# Editing a minibinder against an actinomycete cysteine methyltransferase

A tyrosine marked the binding site on the target, a cysteine methyltransferase from Actinomycetes. Nearby lay a proline-containing loop and a helix rich in glutamate. The starting binder was a helical minibinder of 88 residues.

Target sequence: MDREEYVERVLSLVERIPAGRVTTYGALAEAVGVGGPRQVGTVMATYGGPVPWWRVVHADGRLAHEEDDDAARQHHLGEGTPFRPSGKVDMKQAMWWPDVLSAEPGPLLP

Starting binder sequence: SEKMEIYREVLEEAEKFPPSTQLKKFLRLLRDAKKAESEEELELILKVLRKMLEIFKTDPEKRPKMTDKLLKILEEMIEEAIEAWKKR

A model of the two together, with the target as the first chain:
């Protein structure tokens, strides 16, 4: 799998996360089938701006980046994402599992 | 020639796609460029890629964040695709 295809698969999975739900770097890595959660993190840091990046969280429910916490929390507030009293995402309610059949890249035109 | 028509349509309508769709199409066009079957096909794909890169650069406040780092990487990826095609 080349770099461009890897990035596209990660972004396509992130786009599929429903509003009010989240997934983890590890779950994305497993759904892509190559690489690990750190590689997914690199993709998100570089290419993630155009997709709902706030819906990708750590396994314990911590949001992705402390410097973006306010923006991410505002998105989650608008989407109704459940949080624990600790301020972490309530993973038992919010966790969404990517489809292992994964998103094939879409056609170039509609 | 069906591929050529698709590339021409993307060239004409690139600004109409959502930004996430634009980035994914850009990445797919890079793969197509490396596998272009003719210099004519390559030149059309490059024209589309360069048009899309200009779209990403104009008025970034109206788009989801296309950082300077991402734009530089996308430019480098175009050059890498050209070099990969030449080595076939």
């Amino acid at each position: 799998m080349d770099r461009e295809e890897y990035v596209e698969r990660v972004l396509s999975l992130v786009e599929r996360i429903p509003a009010g739900r989240v997934t983890t770097y590890g779950a994305l890595a497993e759904a892509v089938g190559v690489g690990g959660p750190r590689q997914v993190g690199t993709v998100m840091a570089t290419y993630g701006g155009p997709v709902p990046w706030w819906r990708v969280v750590h396994a314990d429910g911590r949001l992705a980046h402390e410097e973006d916490d306010d923006a991410a929390r505002q998105h989650h507030l608008g989407e109704g994402t459940p949080f624990r009293p600790s301020g972490k995402v309530d993973m038992k309610q919010a966790m969404w599992w990517p489809d292992v059949l994964s998103a094939e890249p879409g056609p170039l035109l509609p | 020639s069906e591929k050529m028509e698709i590339y021409r349509e993307v060239l004409e309508e690139a600004e109409k796609f959502p930004p996430s769709t634009q980035l994914k199409k850009f990445l797919r066009l890079l793969r197509d460029a490396k596998k272009a079957e003719s210099e004519e096909e390559l030149e059309l794909i490059l024209k589309v890629l360069r048009k899309m890169l200009e779209i990403f650069k104009t008025d970034p406040e109206k788009r989801p964040k296309m950082t300077d780092k991402l734009l530089k990487i996308l430019e480098e990826m175009i050059e890498e695709a050209i070099e990969a095609w030449k080595k076939r």

All complex structures, and the binding outcomes judged from them, were computed rather than measured. Each trial edited the best design so far, and residues belong to the binder unless assigned to the target.

## Trial 1: Leu70→His

Leu70, in helix 4, rested against target Tyr47. With histidine there, the binder was predicted to bind less strongly than the starting design, which was retained. No reliable pose emerged, but a polar imidazole probably suited the tyrosine ring less well than leucine.

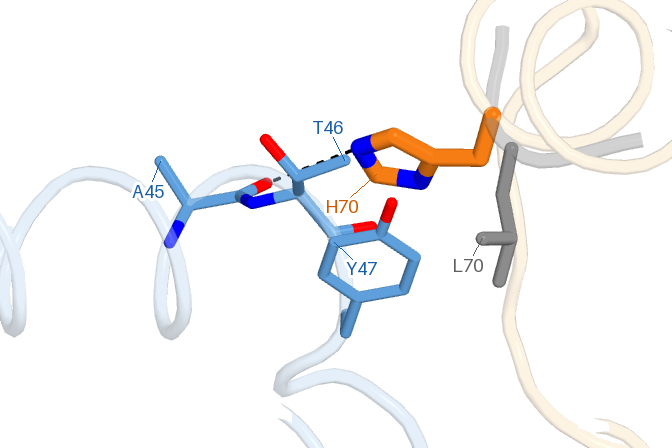
Leu70→His near target Ala45, Thr46 and Tyr47, with the old side chain gray, the new one orange and target residues blue. These views use one predicted model apiece and draw its polar contacts as dashes; the description keeps to bonds found in a majority of the models.

## Trial 2: Ile73→Glu

Ile73, in helix 4, lay against target Thr46 and Tyr47. In the glutamate variant, modelled binding was far stronger than in the starting design, and the edit was kept.

Glu73 still touched target Thr46, but also formed a salt bridge with target Arg3 and a hydrogen bond with target Tyr47. Leu23 gained contact with that tyrosine too. The carboxylate apparently satisfied polar groups for which isoleucine offered no partner.

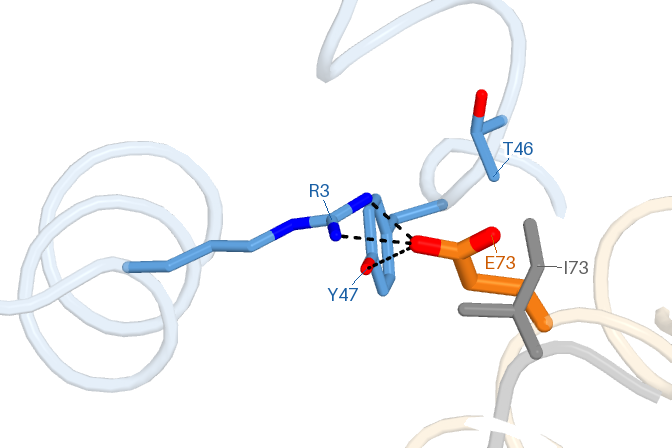
Ile73→Glu with target Arg3, Thr46 and Tyr47.

## Trial 3: Lys24→Ile, Arg28→Glu, Lys72→Glu

In helix 2, Lys24 touched target Glu8, hydrogen-bonded to target Ser12 and paired with target Glu15, while Arg28 paired with target Glu8. Lys72, in helix 4, had no steady partner. The variant's predicted affinity was far below that of the best design so far, and it was dropped.

Ile24 met target Leu11, and Glu72 stayed off the interface. Glu28 sat close to target Glu8, replacing attraction with repulsion, a plausible cause that was not tested alone.

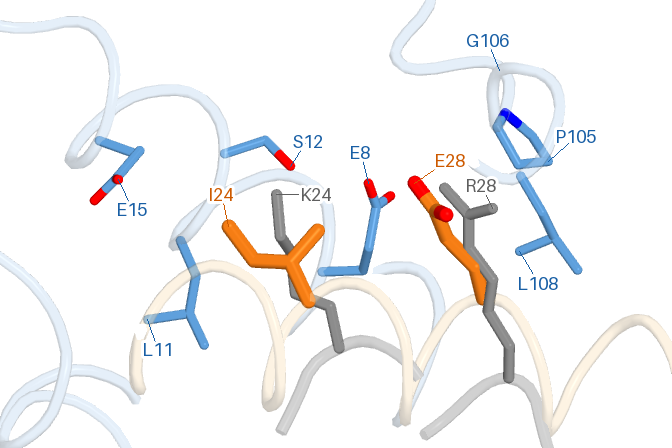
Arg28→Glu and Lys24→Ile with target residues including Glu8, Leu11, Ser12 and Glu15.

## Trial 4: Lys24→Arg, Leu30→Tyr, Leu70→Ala

Lys24 engaged target Glu8, Ser12 and Glu15, Leu30 in helix 2 touched target Glu4, and Leu70 covered target Thr46 and Tyr47. So edited, the binder was expected to bind far less strongly, and the edits were discarded.

Arg24 kept lysine's partners and reached the backbone of target Gly106, while Tyr30 and Ala70 retained their neighbours. However, Lys34 lost its salt bridge to target Glu4, and Glu80 came near that like charge. Disturbed charge pairing and alanine's smaller surface may both have contributed.

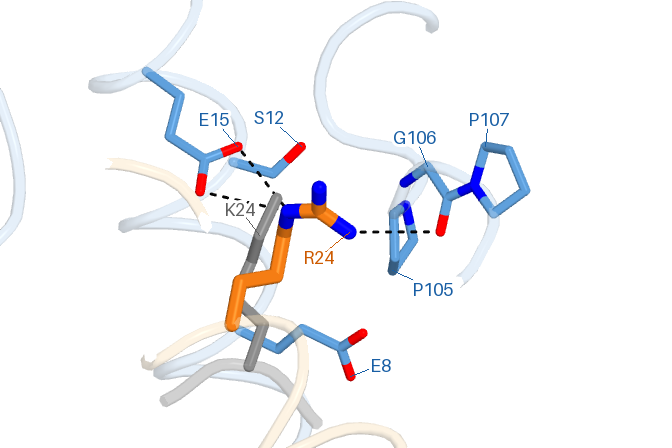
Lys24→Arg with target residues including Glu8, Ser12, Glu15 and Gly106.

## Trial 5: Ser20→Gly, Leu30→Ile, Arg31→Met

Along helix 2, Ser20 hydrogen-bonded to target Glu15 and touched target Pro50, Leu30 met target Glu4, and Arg31 formed salt bridges with target Asp2 and Glu5. In this variant, computed binding was stronger than in the best design so far, and all three edits were carried forward.

Gly20 made a backbone-to-backbone hydrogen bond with target Pro50, perhaps because losing the side chain allowed a closer approach. Ile30 lay against target Glu4, and Met31 against target Glu4 and Glu5. Lys25 also gained a hydrogen bond to the backbone of target Pro107, in the C-terminal tail. A closer overall fit may have outweighed the lost salt bridges, but no single edit could be credited.

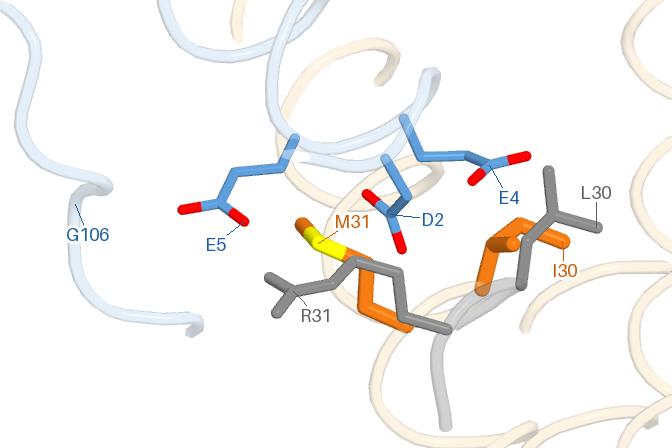
Arg31→Met and Leu30→Ile with target Asp2, Glu4, Glu5 and Gly106.

## Trial 6: Tyr7→Arg, Met31→Val, Glu73→Val

Tyr7, in helix 1, touched target Leu108, Met31 met target Glu4 and Glu5, and Glu73 paired with target Arg3. Predicted affinity was far lower than for the best design so far, which stood. The binder adopted a different pose in which none of the new residues made steady contact, possibly because widely separated anchors were removed together.

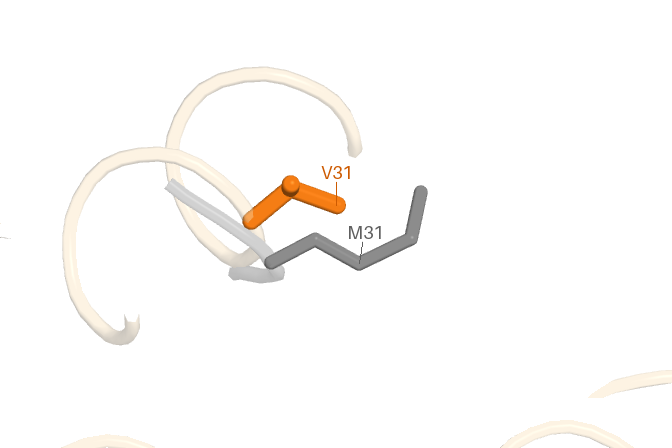
Met31→Val, with the old binder laid onto the new pose and no target residue near enough to draw.

## Trial 7: Pro19→Glu, Arg28→Tyr, Lys65→Gln

Pro19, in helix 2, grazed target Pro50, the loop residue Lys65 rested on that proline, and Arg28 touched target Leu108. With these edits, the binder was predicted to bind far more weakly, and none was kept.

In an altered pose, Glu19 just reached target Ala71 and His75, while Tyr28 and Gln65 had no steady partners. The added net negative charge may have suited the acidic site poorly.

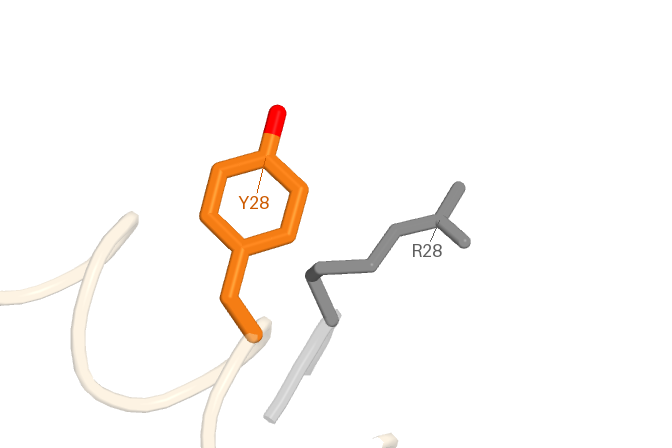
Arg28→Tyr, with the old binder laid onto the new pose and no target residue within drawing range.

## Trial 8: Val10→Ile, Lys86→Arg

Val10, in helix 1, contacted target Leu108 and Leu109, whereas Lys86, in helix 4, lay off the interface. In the variant, modelled binding was far weaker than in the best design so far, and it was set aside.

Ile10 kept both leucines and Arg86 found no partner, but Lys25 lost its hold on target Pro107 and Leu108. The extra bulk may have shifted the tail, although the contacts only partly explained so large a loss.

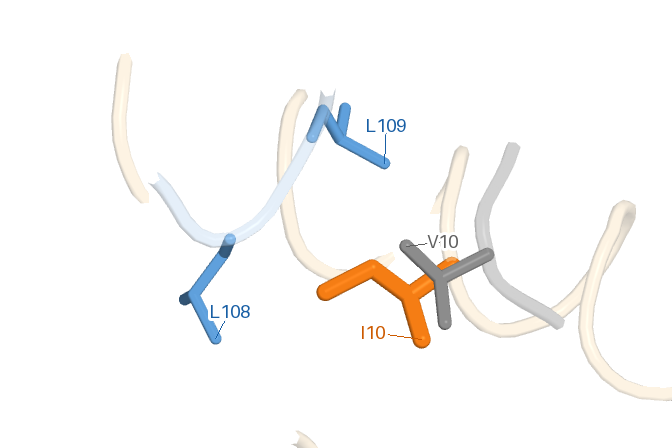
Val10→Ile with target Leu108 and Leu109.

## Trial 9: Ile6→Tyr, Arg28→Leu, Met77→His

Ile6, in helix 1, touched target Leu108 and Leu109, and Arg28 shared the former. Met77, in helix 4, lay against target Arg3, Glu4 and Tyr47. Computed affinity fell below that of the best design so far, which was retained.

His77 hydrogen-bonded to methionine's former partners, and Leu28 met target Glu8. Tyr6 made no steady contact, and Tyr7 and Val10 also released the tail. The new hydrogen bonds apparently did not repay the lost hydrophobic packing.

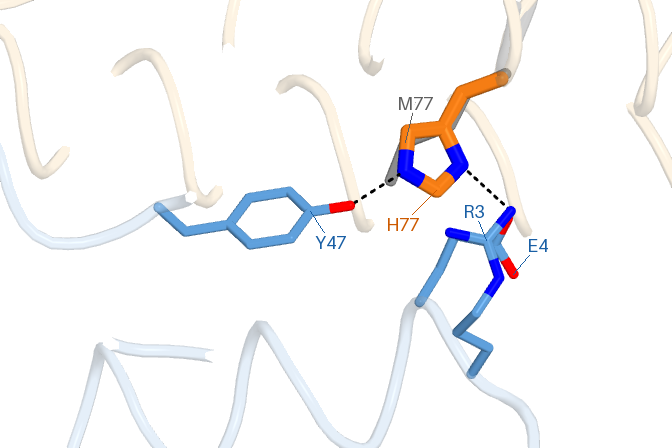
Met77→His with target Arg3, Glu4 and Tyr47.

## Trial 10: Glu9→Ile, Leu23→Met, Lys34→Gly

Glu9, in helix 1, touched target Leu109. In helix 2, Leu23 sat among target Leu11, Tyr47 and Pro50, and Lys34 paired with target Glu4. The edited binder was expected to bind far less strongly and was rejected. It could not be placed reliably, but glycine could form no salt bridge, and flexible methionine may have fitted the hydrophobic patch less well.

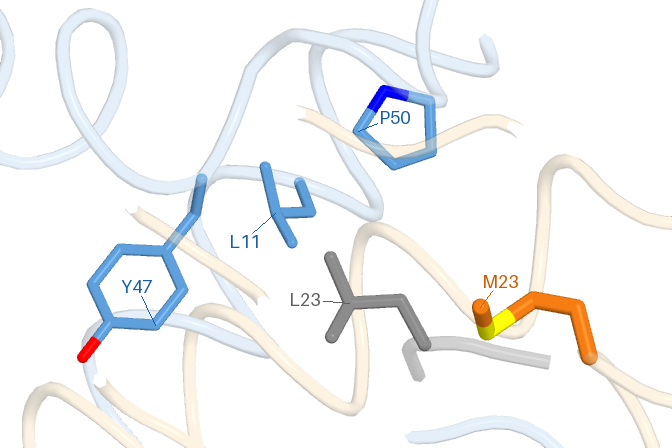
Leu23→Met, laid onto the earlier pose, with target Leu11, Tyr47 and Pro50.

## Trial 11: Leu23→Trp, Met31→His

Leu23 occupied the patch formed by target Leu11, Tyr47 and Pro50, and Met31 touched target Glu4 and Glu5. In this variant, predicted binding was far weaker than in the best design so far, and both edits were dropped. No dependable pose was found, and tryptophan may have been too large for the space leucine filled.

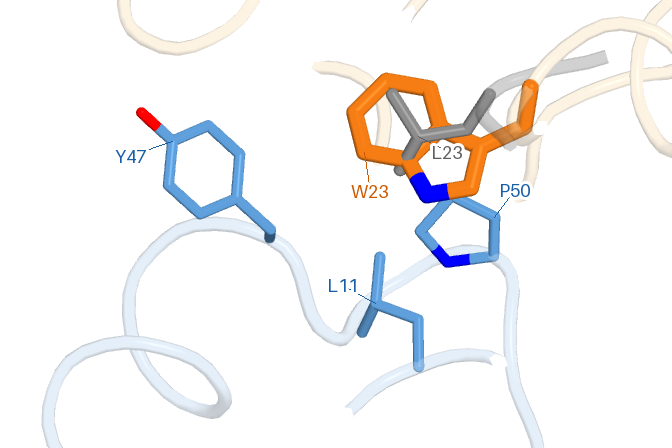
Leu23→Trp with target Leu11, Tyr47 and Pro50.

## Trial 12: Lys24→Ile

Lys24 ran along target Glu8, Leu11 and Ser12 and formed a salt bridge with target Glu15. The variant's modelled affinity was far lower than that of the best design so far, and it was not adopted. Its placement was uncertain, so no contacts showed whether the missing salt bridge was responsible.

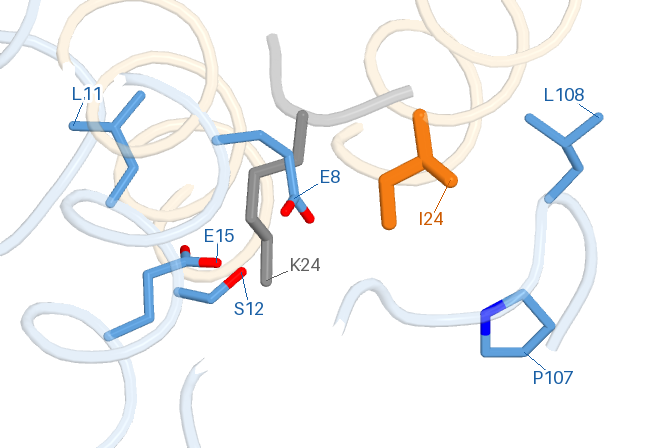
Lys24→Ile, laid onto the earlier pose, with target residues including Glu8, Leu11, Ser12 and Glu15.

## Trial 13: Arg28→Lys, Glu80→Gln

Arg28 touched target Leu108, while Glu80, in helix 4, paired with target Arg3 but lay near the like charge of target Glu4. After these edits, the binder was predicted to bind far less strongly, and neither was kept. No clear pose emerged. Losing the broad guanidinium group and the salt bridge may have cost more than the relief of repulsion gained.

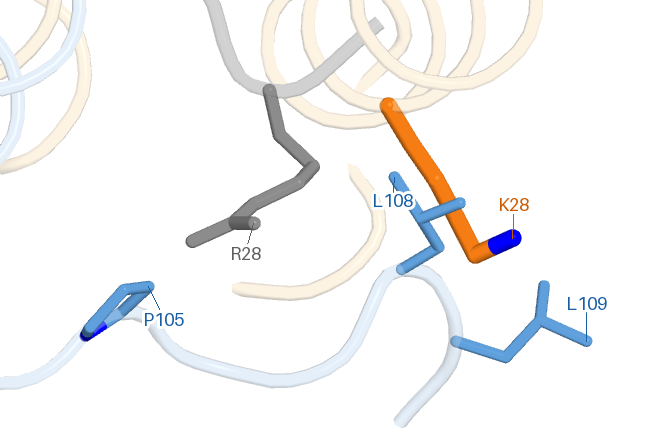
Arg28→Lys, laid onto the earlier pose, with target Pro105, Leu108 and Leu109.

## Trial 14: Val10→Ser

Val10 rested against target Leu108 and Leu109. In the serine variant, computed binding was far weaker than in the best design so far, so valine stayed.

Ser10 only brushed target Leu109, Glu9 lost that residue, and Lys25 lost its hydrogen bonds to the tail's backbone. This single edit suggested that holding the tail depended on a well-fitted nonpolar side chain here.

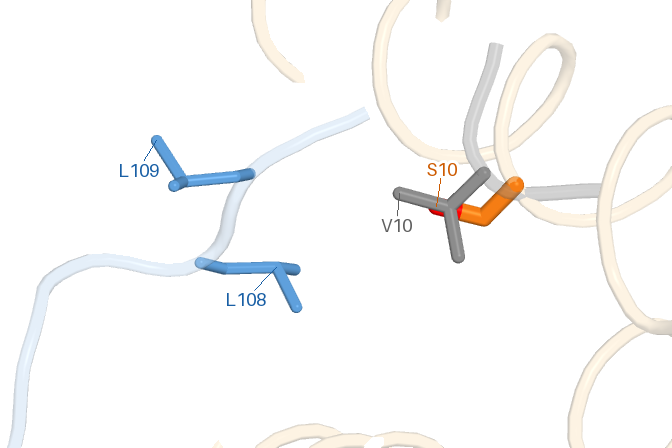
Val10→Ser with target Leu108 and Leu109.

## Trial 15: Thr67→Ala, Glu73→Met

The loop residue Thr67 lightly touched target Thr46, and Glu73 paired with target Arg3. Predicted affinity was far below that of the best design so far, which remained in place. The variant had no reliable pose. Loss of the carboxylate was the likelier cause, consistent with glutamate's earlier advantage over isoleucine.

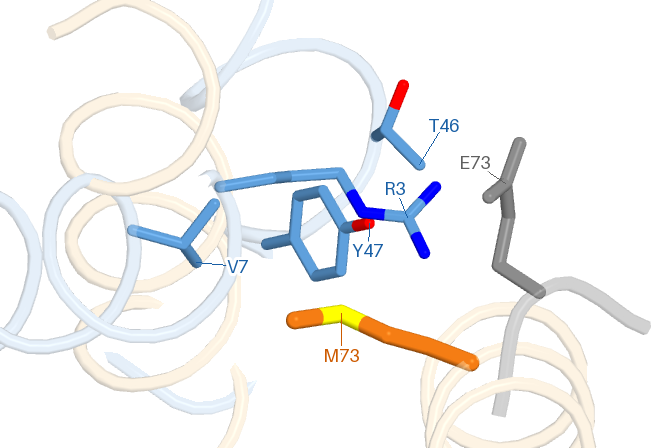
Glu73→Met, laid onto the earlier pose, with target Arg3, Val7, Thr46 and Tyr47.

## Trial 16: Glu9→Asp, Leu27→Glu, Leu70→Phe

Glu9 touched target Leu109, Leu27 in helix 2 lay among target Glu4, Val7 and Glu8, and Leu70 met target Tyr47 and Pro50. So edited, the binder was expected to bind far more weakly and was discarded. Its position was unresolved. A carboxylate between target glutamates was probably unfavourable, though the other edits could have contributed.

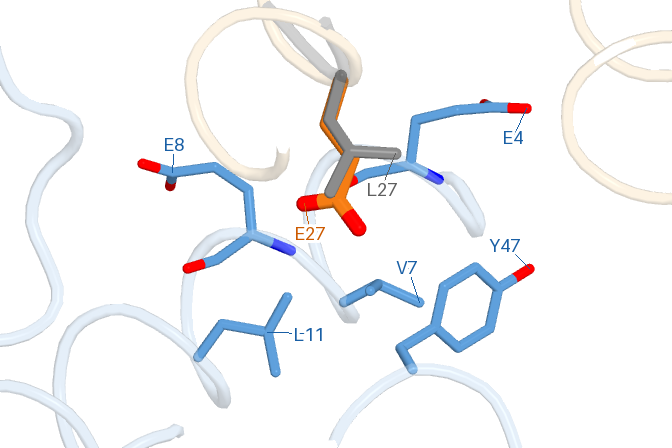
Leu27→Glu, laid onto the earlier pose, with target residues including Glu4, Val7 and Glu8.

## Trial 17: Lys24→Ile, Lys72→Glu

Lys24 contacted target Glu8, Leu11 and Ser12 and paired with target Glu15, while Lys72 had no steady partner. In this variant, modelled binding was stronger than in the best design so far, and both edits were kept.

Ile24 nestled against target Glu8, Leu11 and Glu15, Met31 reached target Glu8, and Glu73 regained its hydrogen bond to target Tyr47. Because Lys24→Ile alone had fared far worse in the same design, Lys72→Glu made the difference. Glu72 had no steady target contact, however, so the contacts did not explain the reversal.

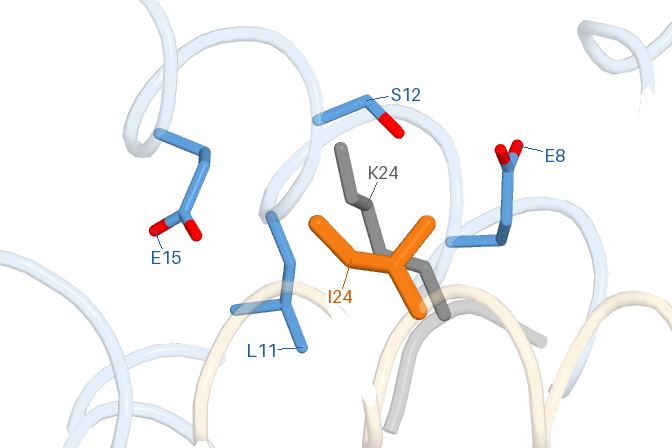
Lys24→Ile with target Glu8, Leu11, Ser12 and Glu15.

## Trial 18: Leu29→Ser, Glu73→Leu

Leu29, in helix 2, touched target Leu108, and Glu73 hydrogen-bonded to target Tyr47. Computed affinity was far lower than for the best design so far, and the variant was dropped. No trustworthy pose resulted. Either edit could have mismatched its partner, since serine offered little hydrophobic surface and leucine's side chain could accept no hydrogen bond.

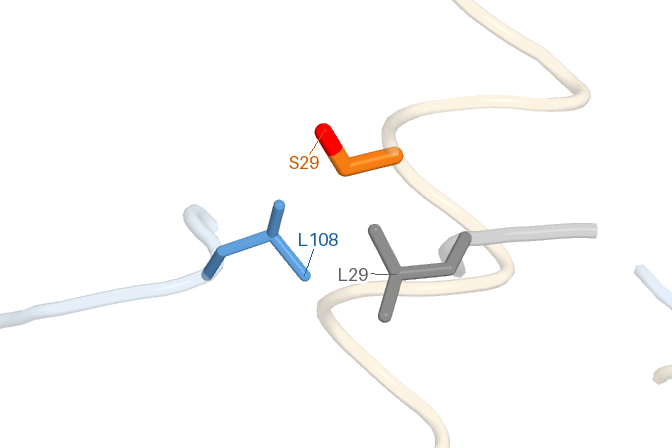
Leu29→Ser, laid onto the earlier pose, with target Leu108.

## Trial 19: Met31→His, Lys65→Val

Met31 lay against target Glu5, Glu8 and Pro105, and Lys65 against target Pro50. With these edits, the binder was predicted to bind about as strongly as the best design so far, which was retained.

His31 hydrogen-bonded to target Asp2 and Glu4, and Val65 kept the proline contact, so polar contacts seemingly offset lost packing. This tolerance of histidine also pointed to Trp23 as the likelier problem in trial 11.

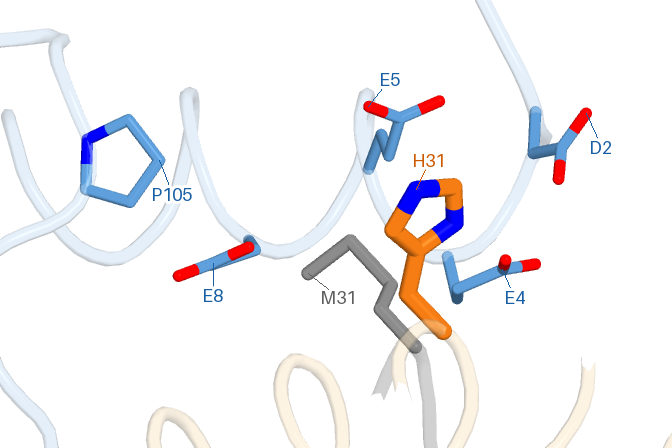
Met31→His with target Asp2, Glu4, Glu5, Glu8 and Pro105.

## The final design and what the predictions favor

The best design overall came from trial 17 and carried Ser20→Gly, Lys24→Ile, Leu30→Ile, Arg31→Met, Lys72→Glu and Ile73→Glu. It had a confidently modelled interface and was predicted to bind far more strongly than the starting design.

Final binder sequence: SEKMEIYREVLEEAEKFPPGTQLIKFLRLIMDAKKAESEEELELILKVLRKMLEIFKTDPEKRPKMTDKLLEELEEMIEEAIEAWKKR

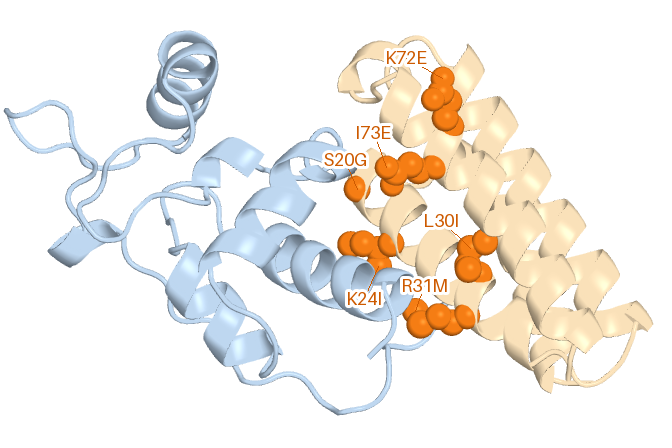
The final complex, with the target pale blue, the binder pale orange and side chains that differ from the start as orange spheres.

The predictions most clearly favored glutamate at binder position 73, within reach of target Arg3 and Tyr47. They also favored medium-sized hydrophobic side chains, with Leu23 and Leu70 on the patch formed by target Leu11, Tyr47 and Pro50, and Leu27 against target Val7 and Glu8. Ile6, Tyr7, Val10 and Leu29 gathered around target Leu108 and Leu109, while Lys25 and Arg28 hydrogen-bonded to the tail's backbone. Arg28 and Lys34 supplied positive partners for the target's acidic face. Gly20, Ile30 and Met31 were favored as a group, and Ile24 only together with Glu72.

The predictions argued against nonpolar residues at position 73, histidine at 70 and serine at 10. With less certainty, because the edits came in combinations, they also disfavored extra bulk at positions 10 and 23, and negative charge at 27 or 28, facing the target's glutamates.